Scientist: The target is a DUF1653 domain-containing protein from Bacillota, possibly just one domain of it, and the binder is a nanobody.

Target sequence: MSNEIKVQRPYRHFKGNLYYVHSIVKHSETGEELVSYQMLYPPYDMYVRPLKMFQEKVEEGREDNITNQVYRFELYTGK

Starting nanobody: QVQLVESGGGLVQAGGSLRLSCAASGSDVSIYAMGWYRQAPGKQRELVAAIDSGGSTEYGDFVKGRFTISRGNAKNTVYLQMNSLSVEDTAVYYCAAGVYFQGRFIAFWWGQGTQVTVSS

Computed backbone of the complex, before any changes:
């Protein structure tokens, strides 16, 4: 199944930090889709990341994959 | 997207009671925690009560047993029973939904708020 990104939802990064995905936007010059998201911890900065990169799997053997996630960002529901 | 709509606010005499309701619509809210925050003029927004998807509850220290949060059978509605109200409870009360993360309720969907005014 595809790793479809749901907007207006929290996502957990594989290193354990929580983010809120606001929207998917398009780069006005290149047409590239970007995920707009925000840290849910101080300093609460906003970021963009190419959609395809946001959807990537964690590289095998990463010691810092402390959540044991398949994807670098996964939808978080509290469990 | 999740939409939260509060009802039940209003004017009440000190010592009285109110029951706030919040209905969620949109996506499947039943898997998320829900709760209530309040904000009085000039003060920071503060947690009043929260209830997780399994029914476990949390209350702000100022509640001191006076308020009770509950959740409807379908888990898309949350209630706040407010008893023994005092002037210090005057605030806008916001319904919220979110997740527990590392023992802390993190709210990311908010209602528009409902005014509660307690007169002496």
């Amino acid at each position: 199944m595809s790793n479809e990104i749901k907007v207006q939802r929290p996502y957990r990064h594989f290193k354990g930090n929580l983010y809120y995905v606001h929207s998917i936007v398009k780069h006005s010059e290149t047409g590239e889709e970007l995920v707009s998201y925000q840290m849910l911890y101080p300093p609460y900065d906003m970021y963009v990341r190419p959609l395809k990169m946001f959807q990537e799997k964690v590289e095998e053997g990463r010691e810092d994959n402390i959540t044991n996630q398949v994807y670098r960002f996964e939808l978080y529901t509290g469990k | 997207q999740v939409q939260l709509v509060e009802s039940g606010g209003g004017l009440v005499q000190a010592g009285g009671s109110l029951r706030l309701s919040c209905a969620a619509s949109g996506s499947d809210v039943s898997i998320y925690a829900m709760g209530w925050y309040r904000q009085a003029p000039g003060k920071q927004r503060e947690l009043v009560a929260a209830i997780d998807s399994g029914g476990s509850t949390e209350y702000g220290d100022f509640v001191k047993g006076r308020f009770t949060i509950s959740r409807g059978n379908a888990k898309n509605t949350v209630y706040l029973q407010m008893n023994s109200l005092s002037v210090e409870d005057t605030a806008v009360y916001y319904c919220a939904a979110g997740v527990y993360f590392q023992g802390r309720f993190i709210a990311f969907w908010w209602g528009q708020g409902t005014q509660v005014t307690v007169s002496s």

Where does the nanobody sit?

Colleague: On a surface of strands and loops. The target's strands supply Q8, R9, P10, L18 and Y20, and its loops supply L40, Y76, T77 and G78. Numbering runs sequentially along each chain, with no antibody scheme. All the structures and binding effects here are inferred by computation, not observed.

In the binder's CDR1, I31 rests on target T77. In CDR3, V99 lies against Y76, T77 and G78, the backbone of Y100 hydrogen-bonds to Y76, F101 meets L18 and Y76, and F108 covers P10 and Y20. Binder W109 leans on R9 and hydrogen-bonds to the backbone of Q8. Each variant is built on the best design so far, the reference, and compared with it.

Scientist: Y32F in CDR1: keep or toss, binding-wise?

Colleague: Toss; predicted binding worsens. Binder Y32 only grazes target R9, Y76 and T77. Phenylalanine keeps the ring and drops the hydroxyl, which suggests the hydroxyl is useful, but the variant has no reliable pose to show how.

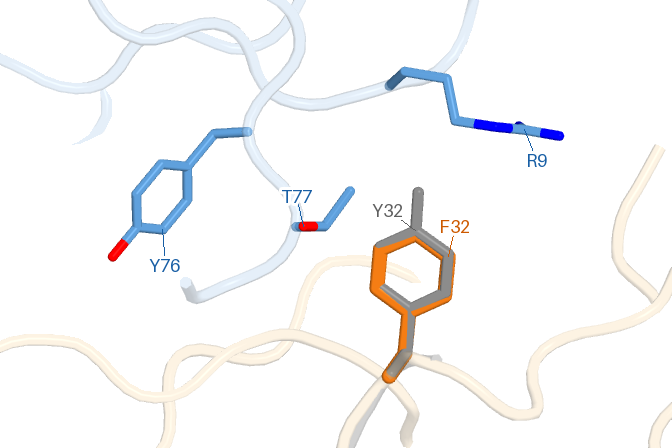
Y32F laid onto the reference pose, with the old side chain gray, the new one orange, and target R9, Y76 and T77 blue. Here and below, any dashes link polar atoms that lie close in one sampled model; only those that persist from model to model count as bonds in the text.

Scientist: What would you expect from I31L+F101L?

Colleague: Expect much weaker binding. Leucine changes the branching of the residue against target T77 and removes the aromatic ring against L18 and Y76. Staying hydrophobic is apparently not enough, though the new contacts are uncertain and neither mutation can be blamed alone.

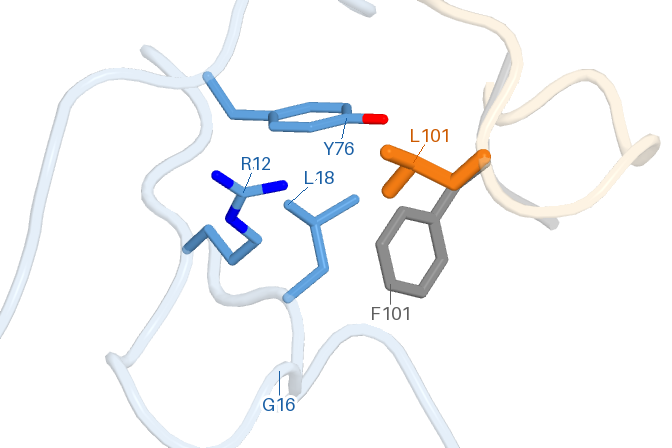
F101L laid onto the reference pose, near target R12, G16, L18 and Y76.

Scientist: What is the expected outcome of V99T+F101H relative to the reference?

Colleague: Likely impaired. Both mutations bring polar atoms into nonpolar contacts around target Y76, and burying such atoms without hydrogen-bond partners is usually costly. That is only a possible reason, since the variant cannot be placed with confidence.

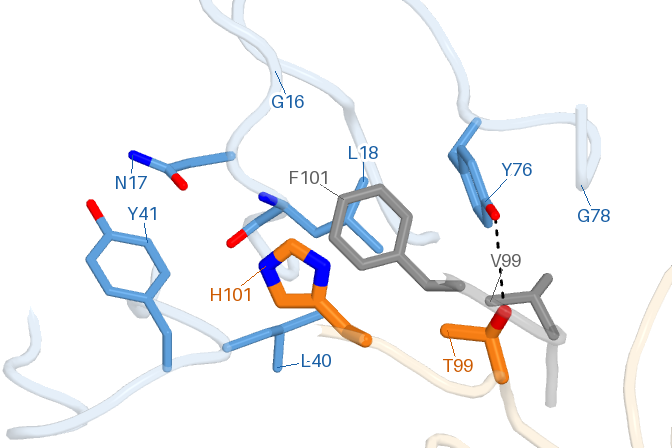
V99T+F101H, with target residues including L18, Y76 and G78.

Scientist: If the binder carried V99T alone, would binding get stronger?

Colleague: No, it is predicted to weaken sharply. Threonine is about the size of valine but swaps a methyl for a hydroxyl, so the target's Y76 to G78 stretch seems to favor a nonpolar neighbor. No dependable pose emerges, and the contacts don't explain why the loss is milder with F101H present.

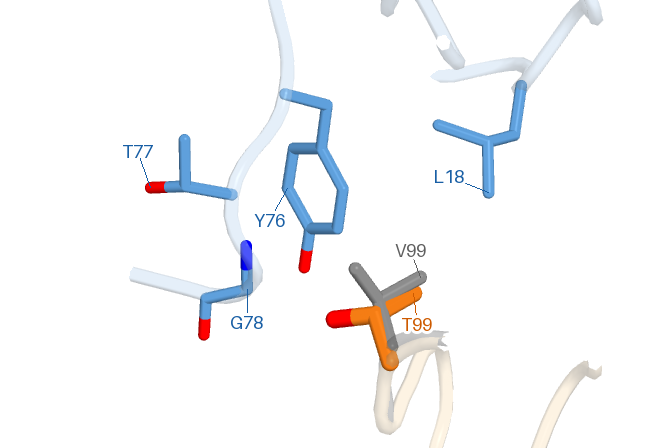
V99T laid onto the reference pose, beside target L18, Y76, T77 and G78.

Scientist: Tell me what you would expect I31Q+F101I to do to binding, if anything.

Colleague: Probably weaken it. Glutamine puts a flexible amide where isoleucine meets target T77, while isoleucine at 101 lacks the flat face that phenylalanine offers L18 and Y76. Either could contribute, and the new arrangement is unresolved.

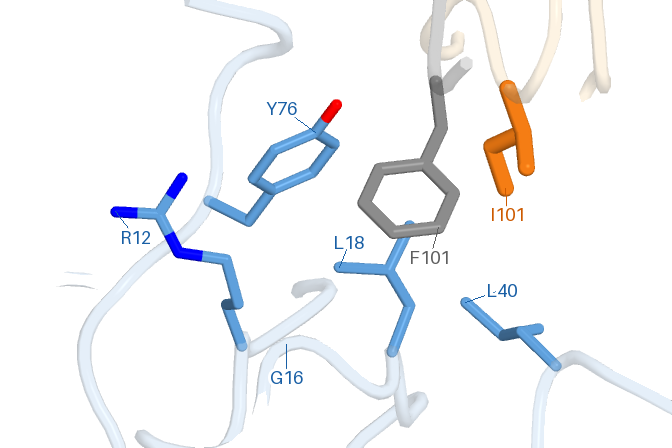
F101I, with target R12, G16, L18, L40 and Y76.

Scientist: How would F108Y change the interaction?

Colleague: It is predicted to weaken it. Binder F108 sits against target P10 and Y20, and tyrosine adds a hydroxyl at the ring's tip. The patch may dislike the extra length or the polarity; the model is too uncertain to say which.

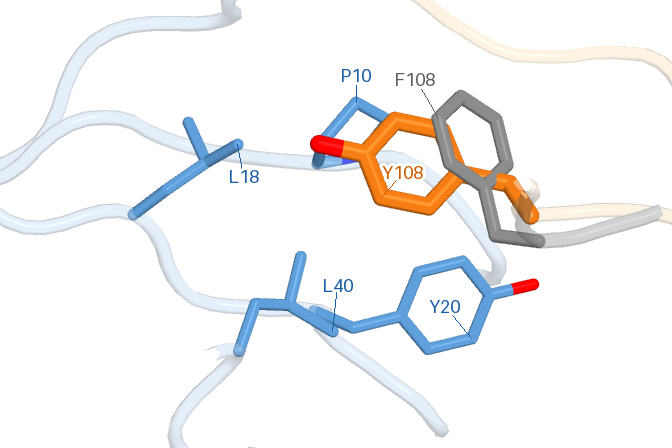
F108Y laid onto the reference pose, near target P10, L18, Y20 and L40.

Scientist: W109Y: keep or toss?

Colleague: Toss; computed binding worsens greatly. Tryptophan lays a broad surface along target R9 while donating a hydrogen bond to the Q8 backbone. Tyrosine has a smaller ring and its donor sits elsewhere, so it plausibly cannot do both, although its placement is unclear.

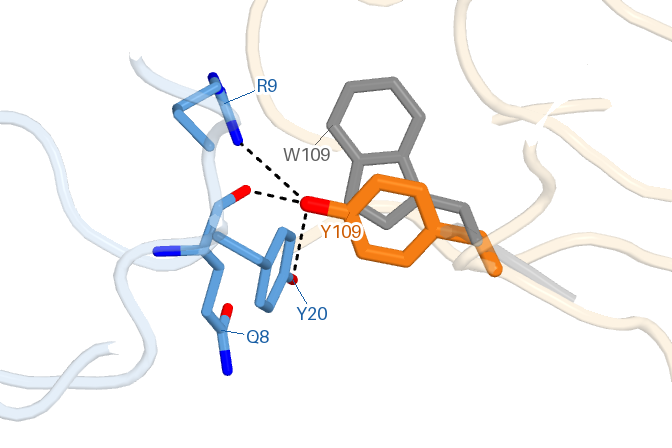
W109Y, with target Q8, R9 and Y20.

Scientist: What would you expect if R104F were applied to CDR3?

Colleague: Expect weaker binding. Binder R104 has no consistent partner on the target and the variant has no trustworthy pose, so contacts don't explain this. Trading a charge for a hydrophobic ring might alter how the loop sits.

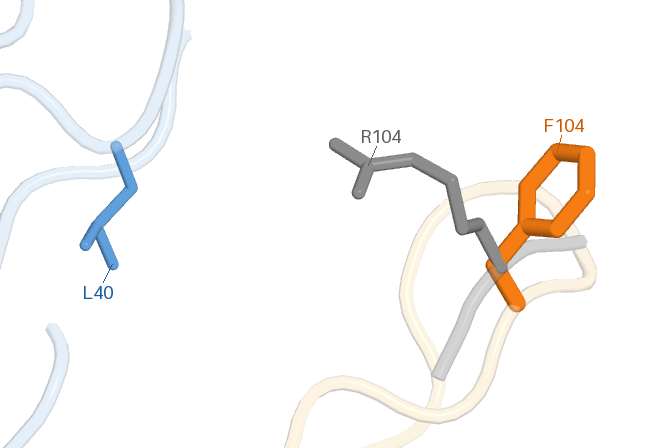
R104F, with target L40.

Scientist: Give me the expected outcome of I31D+Y100W against the reference.

Colleague: Likely improved, and it becomes the new reference. Binder D31 still rests on target T77 and adds a salt bridge to K79, which isoleucine cannot make. W100 keeps the backbone hydrogen bond to target Y76, and binder Y32 now settles against P10 and T77. The charge pair is an appealing explanation, but this variant alone cannot divide the credit.

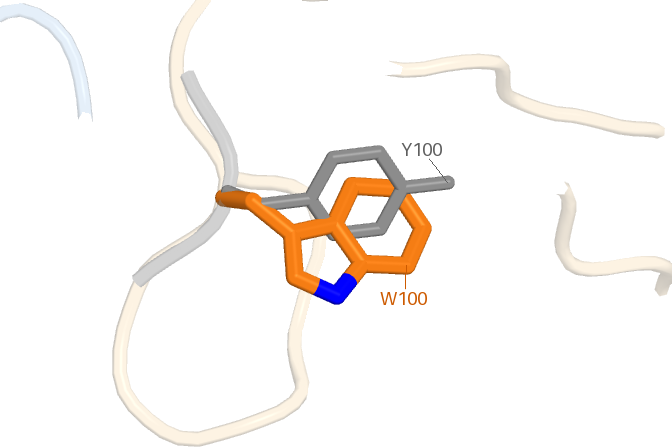
Y100W, with no target residue close enough to be drawn.

Scientist: If that binder carried Y32N, would binding get stronger?

Colleague: No, the prediction is much weaker binding. The tyrosine lies on target P10 and T77, whereas the short, polar asparagine holds no lasting contact. Binder D31 and V99 also lose their packing against T77, so Y32 seems to help seat its neighbors.

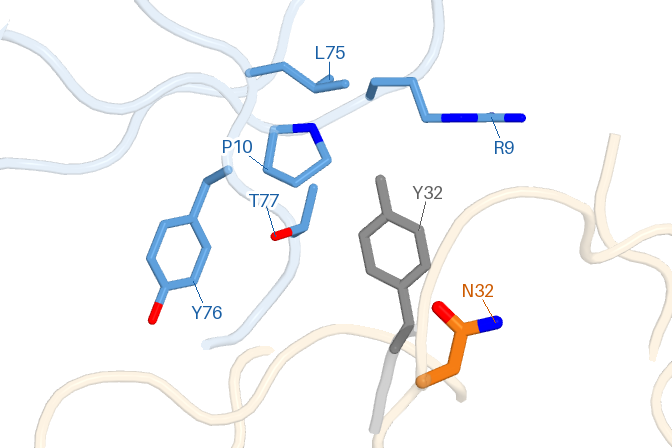
Y32N, with target R9, P10, L75, Y76 and T77.

Scientist: What do you expect V99Y to do to binding strength?

Colleague: Probably weaken it a great deal. Valine fits against target Y76 and T77, where a bulky phenol may not have room. No convincing pose confirms that, but together with V99T it suggests the position needs something both compact and nonpolar.

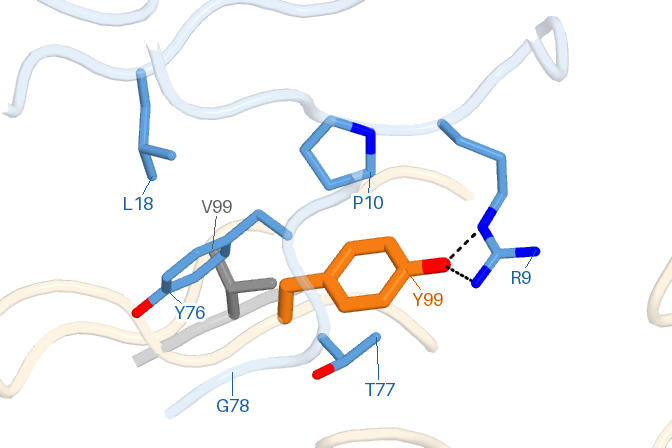
V99Y, with target R9, P10, L18, Y76, T77 and G78.

Scientist: How would going back with W100Y change the interaction?

Colleague: It is predicted to strengthen it, so this is now the reference. Either residue bonds to target Y76 through its backbone, and the contacts don't explain the preference for tyrosine. Only I31D now differs from the start, which isolates it as the helpful half of the earlier pair.

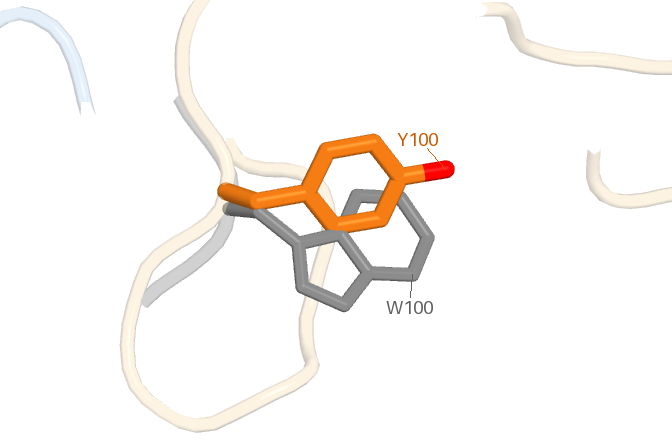
W100Y, with no target residue near enough to show.

Scientist: F108L: keep or toss?

Colleague: Keep; modelled binding improves, and the reference now carries I31D+F108L. Leucine retains the contacts with target P10 and Y20 and also reaches L40, while binder W109 gains packing against P10 and Y20. Given the F108Y result, a smaller, branched hydrophobe seems to suit this patch better than a ring, perhaps by letting the tryptophan move in.

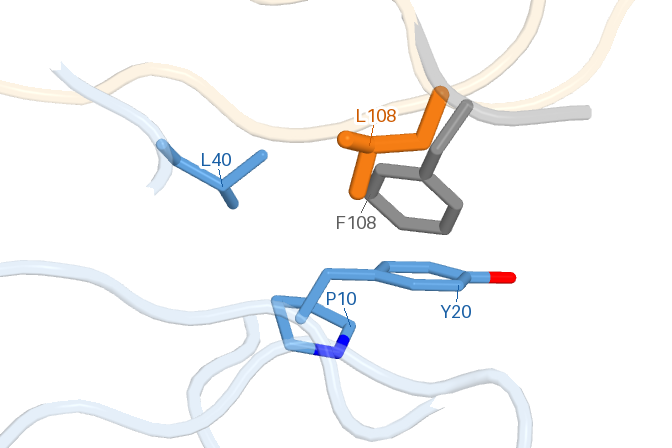
F108L, with target P10, Y20 and L40.

Scientist: What would you expect from Y32N on this reference?

Colleague: Expect far weaker binding again. Binder Y32 here spans target R9, P10 and T77, and with asparagine there is no reliable pose. The gain in CDR3 apparently cannot make up for losing this large CDR1 side chain.

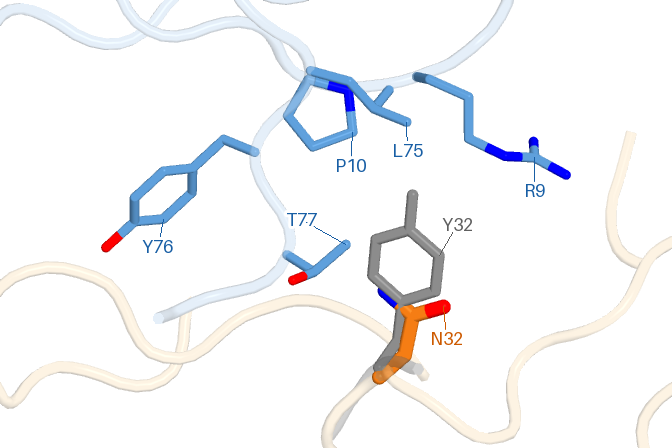
Y32N laid onto the reference pose, beside target R9, P10, L75, Y76 and T77.

Scientist: What is the expected outcome of Y32E+F101I relative to the reference?

Colleague: Likely severely impaired. The pair removes one ring from target R9, P10 and T77 and another from L18 and Y76. Glutamate could in principle pair with R9, but no confident model supports that. Losing either ring might account for the drop.

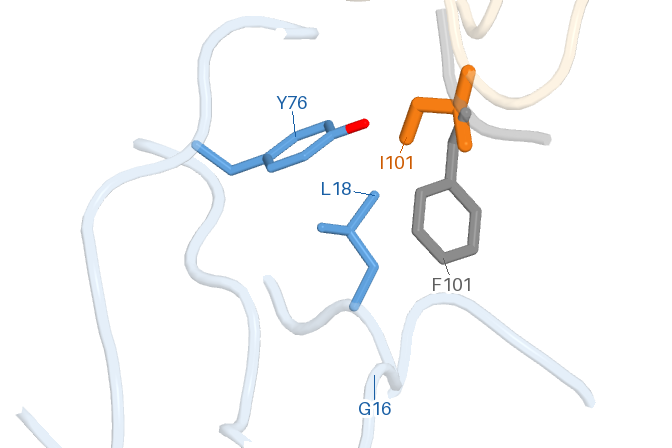
F101I laid onto the reference pose, near target G16, L18 and Y76.

Scientist: If the binder carried D28I+Y32F, would binding get stronger?

Colleague: No, it is computed to weaken greatly. Binder D28 in CDR1 forms a salt bridge with target R9, while isoleucine finds no regular partner. F32 keeps P10 and T77 but touches G78 in place of R9, so both positions let go of the arginine.

CDR3 changes too. V99 loses target T77, and both Y100 and F101 lose Y76. F101 picks up target N17 and Y41, and R104 hydrogen-bonds to Y44. This looks like a binder slipping out of position, with new contacts that don't repay the lost ones, though the two mutations' shares can't be separated.

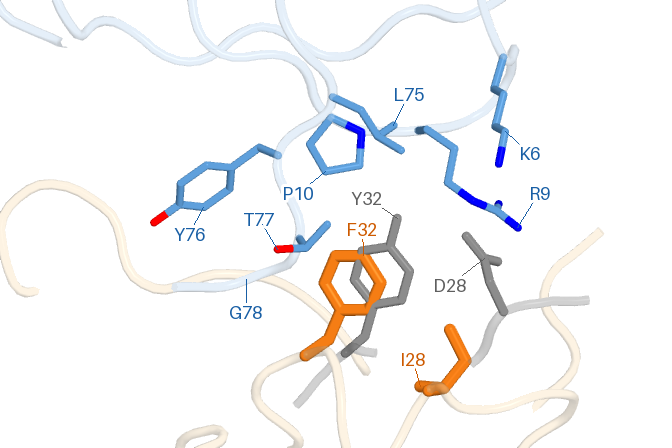
D28I+Y32F, with target residues including R9, P10, T77 and G78.

Scientist: What would you expect S27E to do, if anything?

Colleague: Probably nothing to binding, so the reference stays. Binder S27 in CDR1 has no stable contact. Glutamate makes a salt bridge to target R9, and Y32 gains a hydrogen bond to the same arginine, but D28 loses its own bridge. One acid seems simply to replace the other.

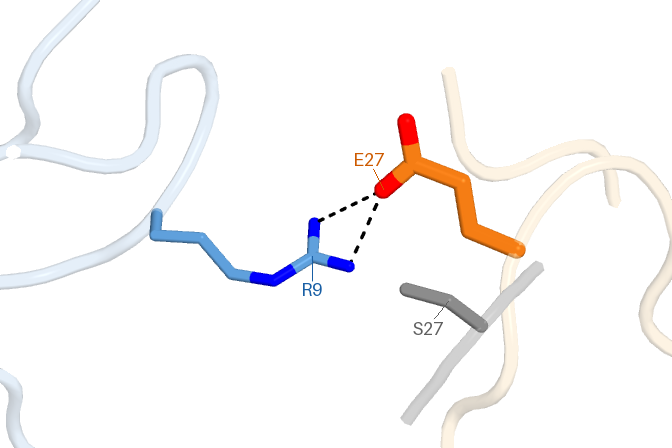
S27E, with target R9.

Scientist: Which design is best overall?

Colleague: The one carrying I31D+F108L: QVQLVESGGGLVQAGGSLRLSCAASGSDVSDYAMGWYRQAPGKQRELVAAIDSGGSTEYGDFVKGRFTISRGNAKNTVYLQMNSLSVEDTAVYYCAAGVYFQGRFIALWWGQGTQVTVSS

It is predicted to bind far better than the start, with moderate confidence in the interface. In that model, binder W109 hydrogen-bonds to target Y20, and framework Q1 makes a backbone hydrogen bond to Q8. D31 still touches T77, but its bridge to K79 is absent, so that explanation for I31D remains tentative.

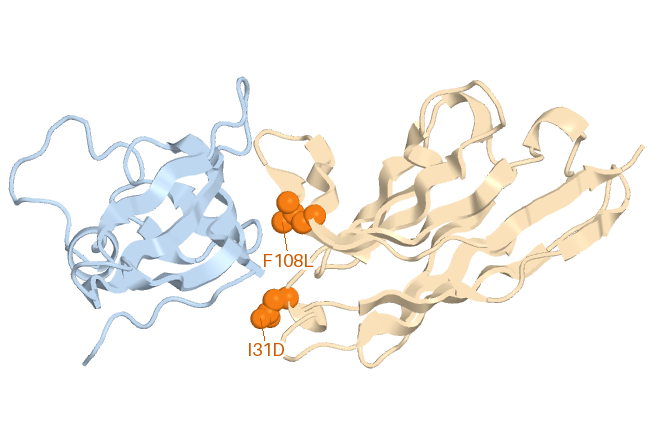
The final complex, with the target pale blue, the binder pale orange, and the side chains changed by I31D+F108L as orange spheres.

Scientist: So what does this target want from a binder?

Colleague: In CDR1, the predictions favor tyrosine at 32 across target R9, P10 and T77, aspartate at 31 beside T77, and an acidic partner for R9, which D28 supplies. A second acid at 27 adds no evident benefit.

In CDR3, they favor compact, nonpolar valine at 99 against target Y76 and T77, tyrosine at 100 with its backbone bonded to Y76, leucine at 108 on P10, Y20 and L40, and tryptophan at 109 over R9, P10 and Y20. Phenylalanine at 101 looks worth keeping against L18 and Y76, though it is only ever changed alongside another residue.

They disfavor polarity or bulk at 99, tyrosine at 108 or 109, removing the hydroxyl or ring at 32, and phenylalanine at 104, even though the arginine there has no steady hold on the target.